# Reading an antibody interface on a LarC family nickel insertion protein

The target is a LarC family nickel insertion protein from Nitrolancea hollandica, possibly shown here as a single domain. Proteins of this family help build the nickel cofactor of lactate racemase.

Target sequence: MDVYLTPIIMKRGRPATKVSVICESPLRREIEHVLMRHSTTLGLRTMPLDRTKAGRRIEEVVTRWGDVRVKLKIWRGRVLEAVPEYADCLAIQRETGIPIRLIYGEVVRIAEAYVGRRMEGDE

The binder is an antibody Fv, with one heavy and one light variable domain. Residues are numbered sequentially along each chain.

Starting antibody, heavy then light: VH: EVQLVESGGDLVKPGGSLKLSCAASGFTFSDYQMSWVRQTPDKRLEWVATIAALTSRTYYPDTVKGRFTISRDNAKNTLYLQMSSLKSEDTAMYYCTRTRIEVPGNSVSIDYWGQGTSVTVSS VL: NIMMTQSPSSLAVSAGEKVTMNCKSSQSLDLGLFGGGRLAWYQQKPGQSPKLLIYWVSNRYSGVPDRFTGSGSGTDFTLTISSVQTEDLAVYYCHQILSSSSQTFGGGTKLEIK

Here is the predicted structure of the unmutated complex.
Amino acid sequence: MDVYLTPIIMKRGRPATKVSVICESPLRREIEHVLMRHSTTLGLRTMPLDRTKAGRRIEEVVTRWGDVRVKLKIWRGRVLEAVPEYADCLAIQRETGIPIRLIYGEVVRIAEAYVGRRMEGDE
Amino acid sequence: EVQLVESGGDLVKPGGSLKLSCAASGFTFSDYQMSWVRQTPDKRLEWVATIAALTSRTYYPDTVKGRFTISRDNAKNTLYLQMSSLKSEDTAMYYCTRTRIEVPGNSVSIDYWGQGTSVTVSS
Amino acid sequence: NIMMTQSPSSLAVSAGEKVTMNCKSSQSLDLGLFGGGRLAWYQQKPGQSPKLLIYWVSNRYSGVPDRFTGSGSGTDFTLTISSVQTEDLAVYYCHQILSSSSQTFGGGTKLEIK
């Protein structure tokens, strides 16, 4: 759920603030109730939103220190980003004393093989 | 030049324990992920255990988890497999193996195998 | 748990013949990439330890003759020997490593020379 405030200019040049809430549909009535009770509004505009999301996949990179998860961001059948799971790299640093940027960098070098590649079965 | 020499295989009774060793030479042992792979009398190959370089990370299939412990001594260039609660199905030739991990593409394979040491679990 | 099924379990051919053997996984081995990944083939000659033959589905390991060809993707993989030599008598195993905790060998294909 997100809430944001937008400065606006109303009729006759009056400054005002638009309050916008993004919520899942089951929460709609609850949010409407809160807004009506705790603001000066006499009404609300509601609209269904459609959201475009990138795909996600987790793959395991095998390193000599152990496996590290890599989060893939996928768009239109291609890998846009391949980001190592920081927590996995931190765990290896805690065990080895090797600086985390060296561990992370090793995994990034491996993960770069995924970036820009097309995912199997994307049609 | 790369050599992996296993030892410690023996005849043991069910419920017994045995510790295998693998002496490594011809490479920087501490840099490599190492594994044990066994070959049963029917010639099937089964992965048994893996240990990472420089971390305490170990990996086991469910068939041996809790009974087998892989370990290494990097100062002695030696890999170990401690086996306990041995069963007749643990009868096999046990191979010490070195894991090859490539950076681009992250191919993972076994590039060197020892000659094996024989373990027989029988009444 | 990934099962690897090899077929046929054995076969016999004359020297010079073409041999094809198959390896099938119970789930896709693609690492979110274009084609397979951590699929290798091993050759075990009588009385010897296994040796790496093919890695990354289709790459011949150093010293492996051109007659050995690996191919495949997803769940279906093939090892082909274009002109079998008498020294190719061996059992051939496929091996997958999805991760360090998920590694499986196929049951093997025994190749005999008539």

The site combines strands around target Arg57 to Val79, helices carrying Glu95, Arg109, Ile110 and Tyr114, and loops that include Arg64, Trp65 and Glu120. Nonpolar patches therefore sit among charges of both signs. In the starting model, heavy Arg57 forms a salt bridge with target Glu95, heavy Tyr59 and Asn106 hydrogen-bond to the target backbone, and the light chain covers Glu59, Glu60, Asp67 and Tyr114.

Structures and binding outcomes alike are predictions computed from modelled complexes, not laboratory measurements. Each step below is compared with the current lead, which at first is the starting antibody.

## Heavy I101D/N106D/V108L

With these three heavy-chain substitutions, the antibody is predicted to bind far worse, and the starting design remains the current lead. In that lead, Ile101 and Val108 pack on target Val62, while the Asn106 side chain hydrogen-bonds to Val62's backbone. The variant has no dependable modelled placement, so its new contacts cannot be read. One plausible cost is the charge that I101D brings to a nonpolar contact, though the substitutions are not separated.

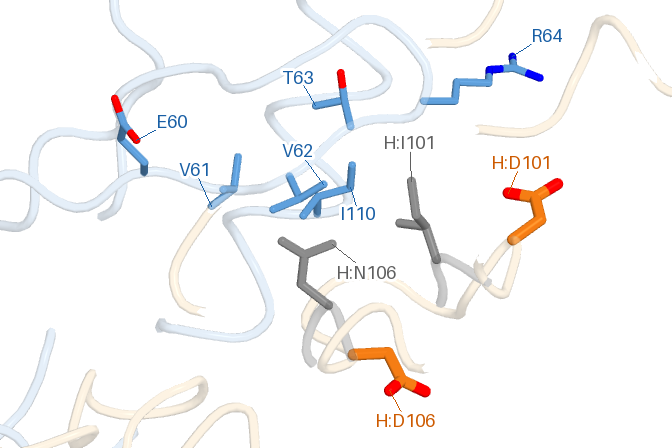
Heavy N106D and I101D in orange over the old side chains in gray, with target residues in blue, including Val62, Arg64 and Ile110. Throughout, dashed lines are the polar contacts of just the one model drawn; a bond that most other predictions lack is treated as absent in the text.

## Heavy D31Q/Y59K/N106L with light G32Y

This combination is less likely to bind, by the model, and the lead is unchanged. Light Tyr32 packs broadly, reaching target Leu72, Ile74, Val79 and Met119, and its backbone keeps the hydrogen bond to Glu59. The heavy chain loses more specific contacts: Asp31's salt bridge with target Arg64, Tyr59's hydrogen bond to the Asp67 backbone, and Asn106's to the Val62 backbone. Leu106 packs on Tyr114 instead. The added aromatic surface probably does not make up for the lost polar contacts.

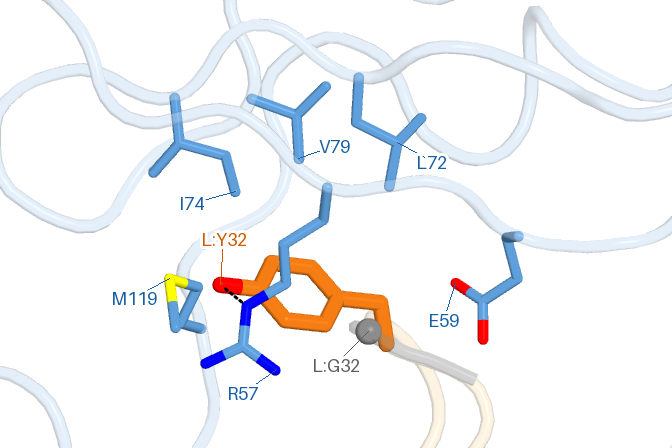
Light G32Y beside target Arg57, Glu59, Leu72, Ile74, Val79 and Met119.

## Heavy A52R/L54R with light S28A/F34G

The modelled interaction gets much weaker with these four substitutions, so the current lead stays. Heavy Ala52 and Leu54 had packed on target Trp65, and light Phe34 on target Arg117; light Ser28 had no steady contact. No trustworthy arrangement emerges for the variant. Two added arginines near target Arg64 may create charge repulsion, but the loss of Phe34's aromatic ring is an equally open explanation.

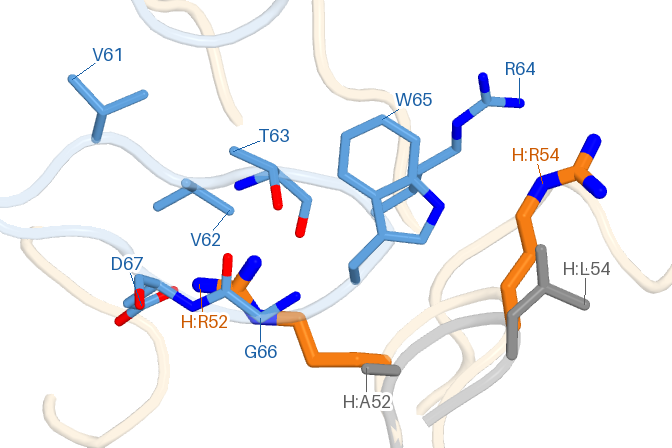
Heavy A52R and L54R, with the variant laid onto the earlier design's pose, near target Arg64, Trp65 and Asp67.

## Light D30S/S99H/S100K

Here the substitutions are predicted to impair binding, and the lead holds. Light Ser100 had bonded to target Asp67 through both backbone and side chain; Lys100 only packs against it, despite the opposite charge. His99 makes little contact with Glu60, where Ser99 had packed, and Ser30 loses Asp30's contact with Glu120. Heavy Tyr59 also drops its hydrogen bond to the Asp67 backbone. Weaker hydrogen bonding around Asp67 is a reasonable suspect.

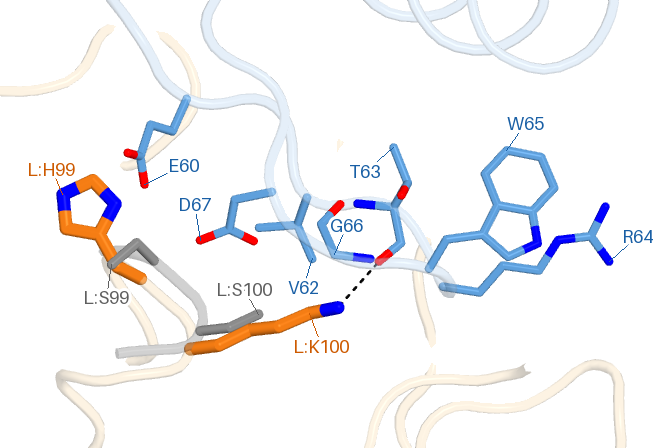
Light S100K and S99H near target Glu60, Arg64, Trp65 and Asp67.

## Light D30G/L33M

Together, these two substitutions are predicted to improve binding, and the variant becomes the current lead. Asp30 had sat close to target Glu120, a like charge; Gly30 hardly meets it. Met33 packs on Ala113, Tyr114 and Arg117, where Leu33 had packed on Tyr114 alone, and its backbone now bonds to Tyr114. Neighbouring light Leu31 also packs on Tyr114. Relieving the repulsion at Glu120 may help, but the pair does not show which substitution matters.

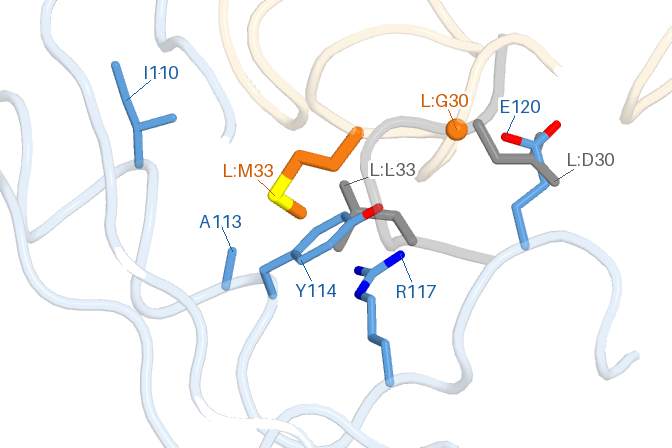
Light L33M and D30G, with the old binder laid onto the new pose, near target Ala113, Tyr114, Arg117 and Glu120.

## Heavy T55Y/S56R with light S100A

Predicted binding falls sharply, and the light D30G/L33M design remains the lead. Heavy Thr55 had packed on target Trp65 and Glu95 and bonded to Trp65's backbone; Tyr55 has no lasting contact. Arg56 scarcely meets Glu95, so opposite charge alone does not secure a salt bridge. Light Ala100 keeps its backbone hydrogen bond to Asp67 but loses the side-chain one, as expected without a hydroxyl. The individual contributions remain unresolved.

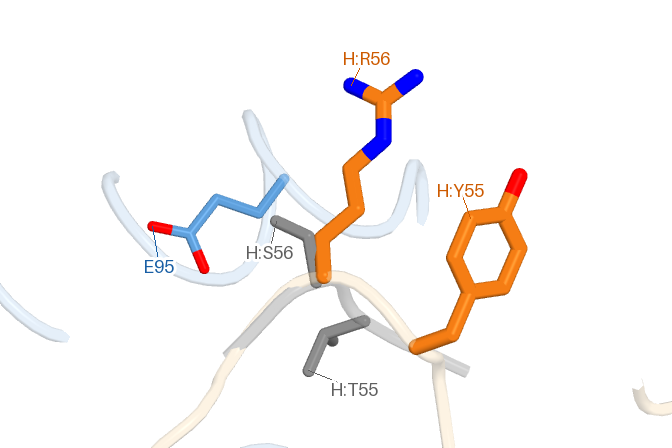
Heavy T55Y and S56R, with the old binder laid onto the new pose, beside target Glu95.

## Heavy A53D/T55Y/R57E/V108M

Carrying these four substitutions, the antibody is much less likely to bind, by the model, and is not taken forward. The lead's Ala53 pairs with target Arg64 through the backbone, Arg57 forms a salt bridge with Glu95, and Val108 packs on Val62. The variant's pose is too uncertain to reveal replacement contacts. R57E puts a negative charge where a positive one had met Glu95, a likely contributor to the drop.

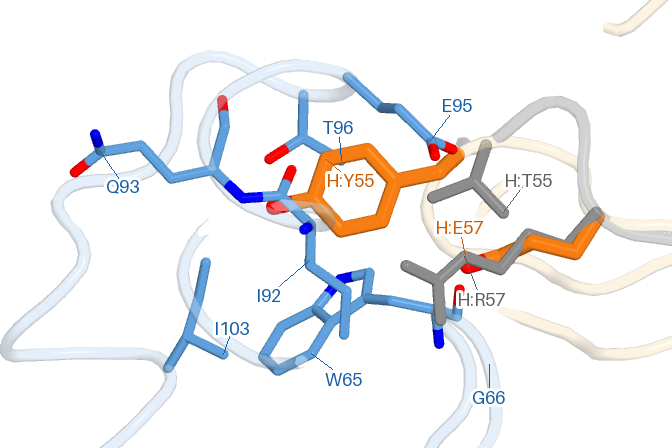
Heavy R57E and T55Y, with the variant laid onto the earlier design's pose, near target Trp65, Ile92, Glu95 and Thr96.

## Light L31Q/M33L/G36Q

Predicted binding is essentially level after these light-chain substitutions, and the lead is kept. Leu31's packing on target Glu59, Tyr114 and Met119 gives way to a backbone hydrogen bond from Gln31 to Arg57. Leu33 moves its backbone bond from Tyr114 to Glu59 and packs on Leu72 as well as Tyr114. Position 36 has no steady contact before or after. The gains and losses may simply offset one another.

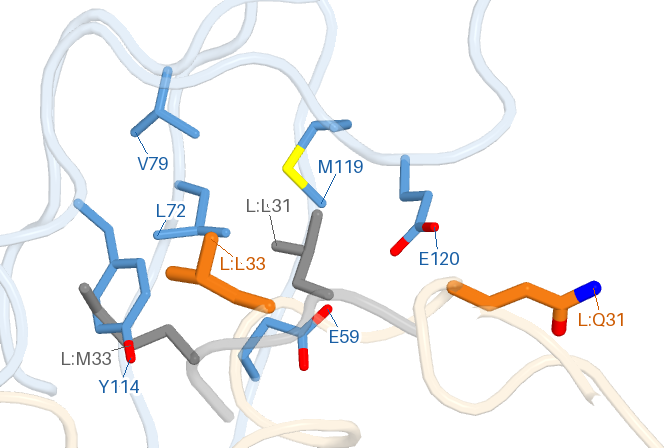
Light M33L and L31Q, with the old binder laid onto the new pose, near target Glu59, Leu72, Tyr114 and Met119.

## Heavy T55V/V103D with light R38A

This set is predicted to impair binding severely, leaving the lead in place. Val55 still packs on target Trp65 and Glu95 but, lacking a hydroxyl, loses the side-chain hydrogen bond. Asp103 gains a salt bridge with Arg109 in place of Val103's packing on Ile110. Light Ala38 loses Arg38's hydrogen bond to the Glu60 backbone and its packing on Val62. One new salt bridge evidently does not rescue the combination.

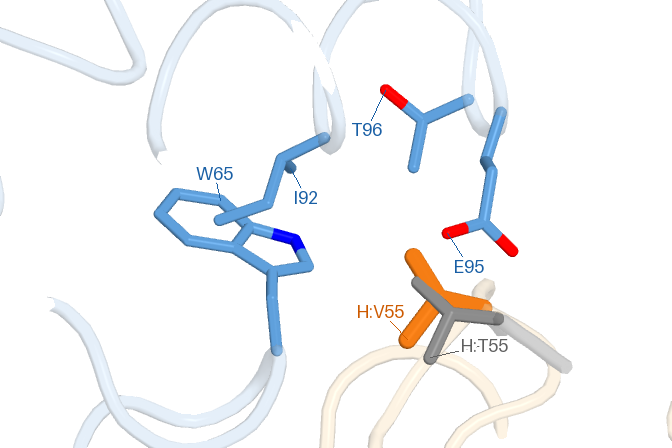
Heavy T55V near target Trp65, Ile92, Glu95 and Thr96.

## Heavy L54N/G105D with light L31Q/G32F

The modelled interaction gets stronger with these four substitutions, which are carried forward as the new current lead. The contacts explain this only partly. Asp105 gains a backbone hydrogen bond to target Tyr114, Gln31 gains one to Arg57, and heavy Val103 adds packing on Glu106. Yet Asn54 gives up Leu54's packing on Trp65, Phe32 hardly meets Glu59, and light Arg38 loses its bond to the Glu60 backbone. No single substitution can take the credit.

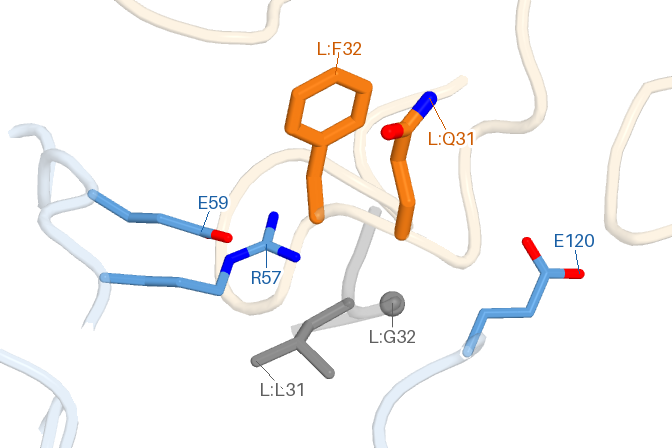
Light L31Q and G32F, with the old binder laid onto the new pose, near target Arg57, Glu59 and Glu120.

## Light G30D/M33L

Neither a gain nor a loss is predicted for this pair, and the lead stands. Asp30 again sits near target Glu120 with like charge. Leu33 retains the backbone hydrogen bond to Glu59 and packing on Leu72, Val79, Tyr114 and Met119, losing only Met33's contact with Arg117. The flat result suggests that the repulsion at Glu120 is modest, or that the other substitution masks it.

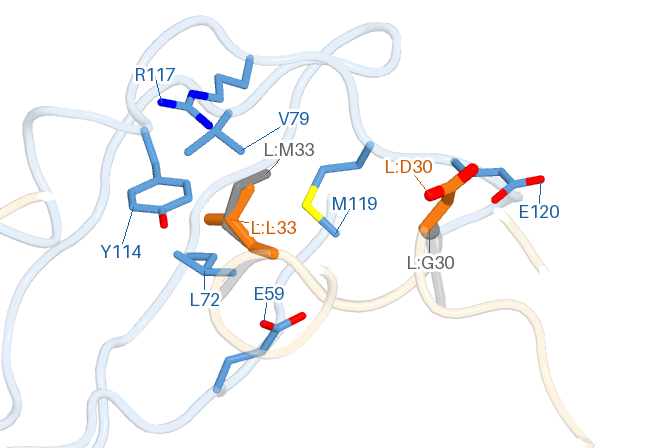
Light M33L and G30D near target Glu59, Leu72, Tyr114, Arg117 and Glu120.

## Heavy N54W/D105L with light Q31E

By the model, this version is about as likely to bind as the lead, which does not change. Trp54 packs on target Trp65, Thr96 and Ile98, where Asn54 had made little contact. Leu105 keeps the bond to Tyr114, as the backbone makes it. Glu31 likewise keeps the backbone bond to Arg57 and packs on Glu120. That last approach sets like charges together, perhaps offsetting some of the new aromatic packing.

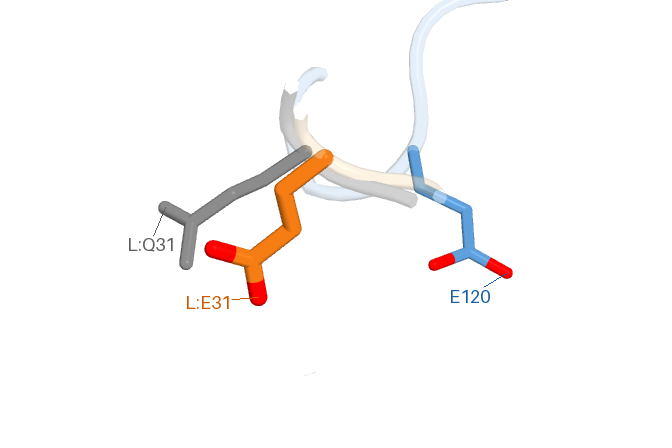
Light Q31E beside target Glu120.

## Heavy Y59W with light R38Q

These substitutions make binding less likely, by the model, and the lead remains. Heavy Tyr59 had packed on target Asp67 and bonded to its backbone; Trp59 packs on Gly66 without that bond. Light Gln38 loses Arg38's packing on Val62. Tryptophan is aromatic but lacks tyrosine's hydroxyl, which may explain part of the decline.

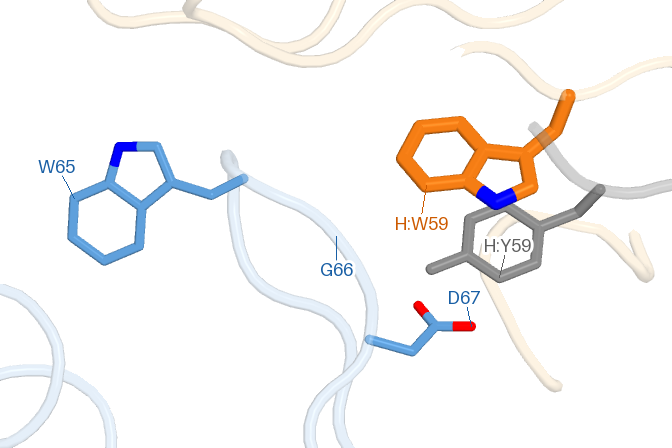
Heavy Y59W near target Trp65, Gly66 and Asp67.

## Heavy T55P with light M33L/S99I

Binding is predicted to improve with this trio, and it becomes the current lead. Pro55 loses Thr55's packing on target Trp65 and Thr96, but neighbouring Asn54 now packs on Trp65 and hydrogen-bonds to both its backbone and Glu95. Light Leu33 keeps most of Met33's contacts, and Ile99 packs on Glu60 without Ser99's hydrogen bond. The new polar contacts at Asn54 are a plausible source of the gain, though no substitution is isolated.

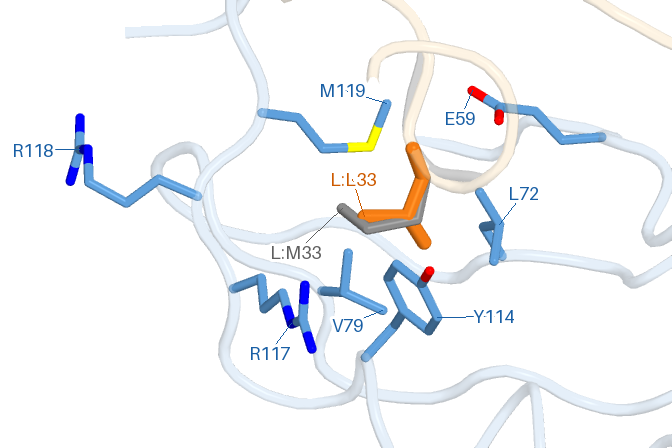
Light M33L near target Glu59, Leu72, Val79, Tyr114 and Arg117.

## Heavy Y59N with light L33S

This pair is predicted to weaken binding, so the lead is retained. Heavy Asn59 has no steady contact in place of Tyr59's hydrogen bond to the target Asp67 backbone. Light Ser33 only grazes Tyr114, losing the bond to Glu59 and the packing on Leu72, Val79 and Met119. Heavy Asp31 regains a salt bridge with Arg64, but that does not offset the decline. Serine is probably too small and polar for this nonpolar pocket.

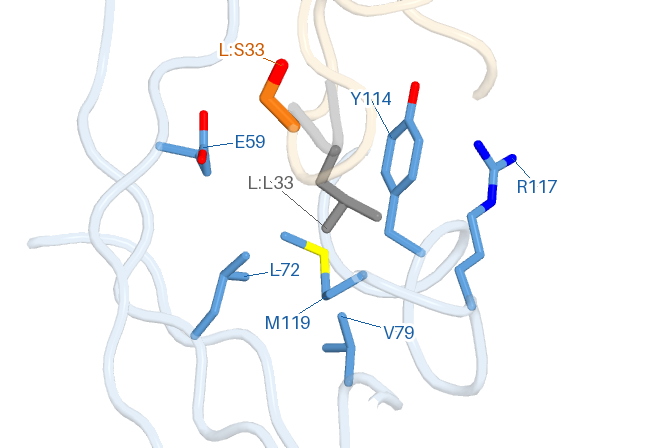
Light L33S near target Glu59, Leu72, Val79, Tyr114 and Met119.

## Heavy S56D/N106D

With both substitutions present, the modelled interaction becomes far weaker, and the lead is unchanged. Asp56 hardly contacts target Glu95, where Ser56 had packed. Asp106 packs on Ile110 and Tyr114 and bonds to Tyr114, but loses Asn106's hydrogen bond to the Val62 backbone. Heavy Asp105 also loses its backbone bond to Tyr114. Like charge near Glu95 may contribute, although the two substitutions cannot be judged separately.

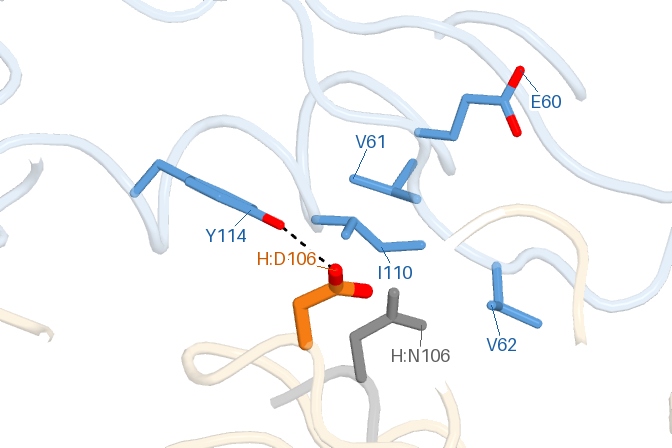
Heavy N106D near target Glu60, Val62, Ile110 and Tyr114.

## The design that emerges

The best design is the one containing heavy T55P with light M33L/S99I, built on the earlier accepted changes. Its predicted binding is far better than the starting antibody's. Compared with that start, it carries heavy L54N/T55P/G105D and light D30G/L31Q/G32F/S99I; light position 33 has returned to leucine.

Best design, heavy then light: VH: EVQLVESGGDLVKPGGSLKLSCAASGFTFSDYQMSWVRQTPDKRLEWVATIAANPSRTYYPDTVKGRFTISRDNAKNTLYLQMSSLKSEDTAMYYCTRTRIEVPDNSVSIDYWGQGTSVTVSS VL: NIMMTQSPSSLAVSAGEKVTMNCKSSQSLGQFLFGGGRLAWYQQKPGQSPKLLIYWVSNRYSGVPDRFTGSGSGTDFTLTISSVQTEDLAVYYCHQILISSSQTFGGGTKLEIK

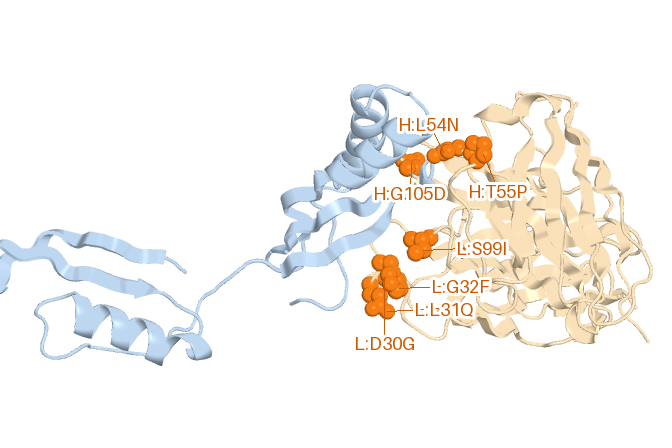
The whole final complex, with the target pale blue, the binder pale orange and the side chains that differ from the start shown as orange spheres.

## What this target wants from a binder

On the heavy chain, the predictions favor Arg57 for its salt bridge with target Glu95, and Tyr59 for its hydrogen bond to the Asp67 backbone. Lysine, tryptophan and asparagine at 59 all lose that bond in weaker combinations. They also favor Asn106, which reaches the Val62 backbone; its aspartate and leucine replacements appear only in weaker sets. Ile101, Val103 and Val108 supply nonpolar packing, and aspartate at 101 or 103 accompanies large losses.

Around target Trp65 and Glu95, small residues at heavy 52, 53 and 56 fit the best model. Asn54 adds polar contacts, although tryptophan there sits in a combination that holds level. Position 55 is less clear: proline belongs to the best design, while tyrosine and valine occur in much weaker sets.

On the light chain, the predictions favor leucine or methionine at 33 over serine, and Phe34 for broad packing across Glu59, Leu72 and Tyr114. Ser100 suits Asp67 through its backbone and side-chain bonds. Ile99 packs on Glu60, while Gly30 avoids placing a like charge near Glu120, though aspartate there is not clearly harmful.

The main things to avoid are acidic side chains facing Glu95 or the nonpolar surface at Val62, extra arginines beside Arg64, and trading a well-placed hydrogen bond for bulk alone. Because most substitutions were tested together, these are preferences to test one at a time, not settled rules.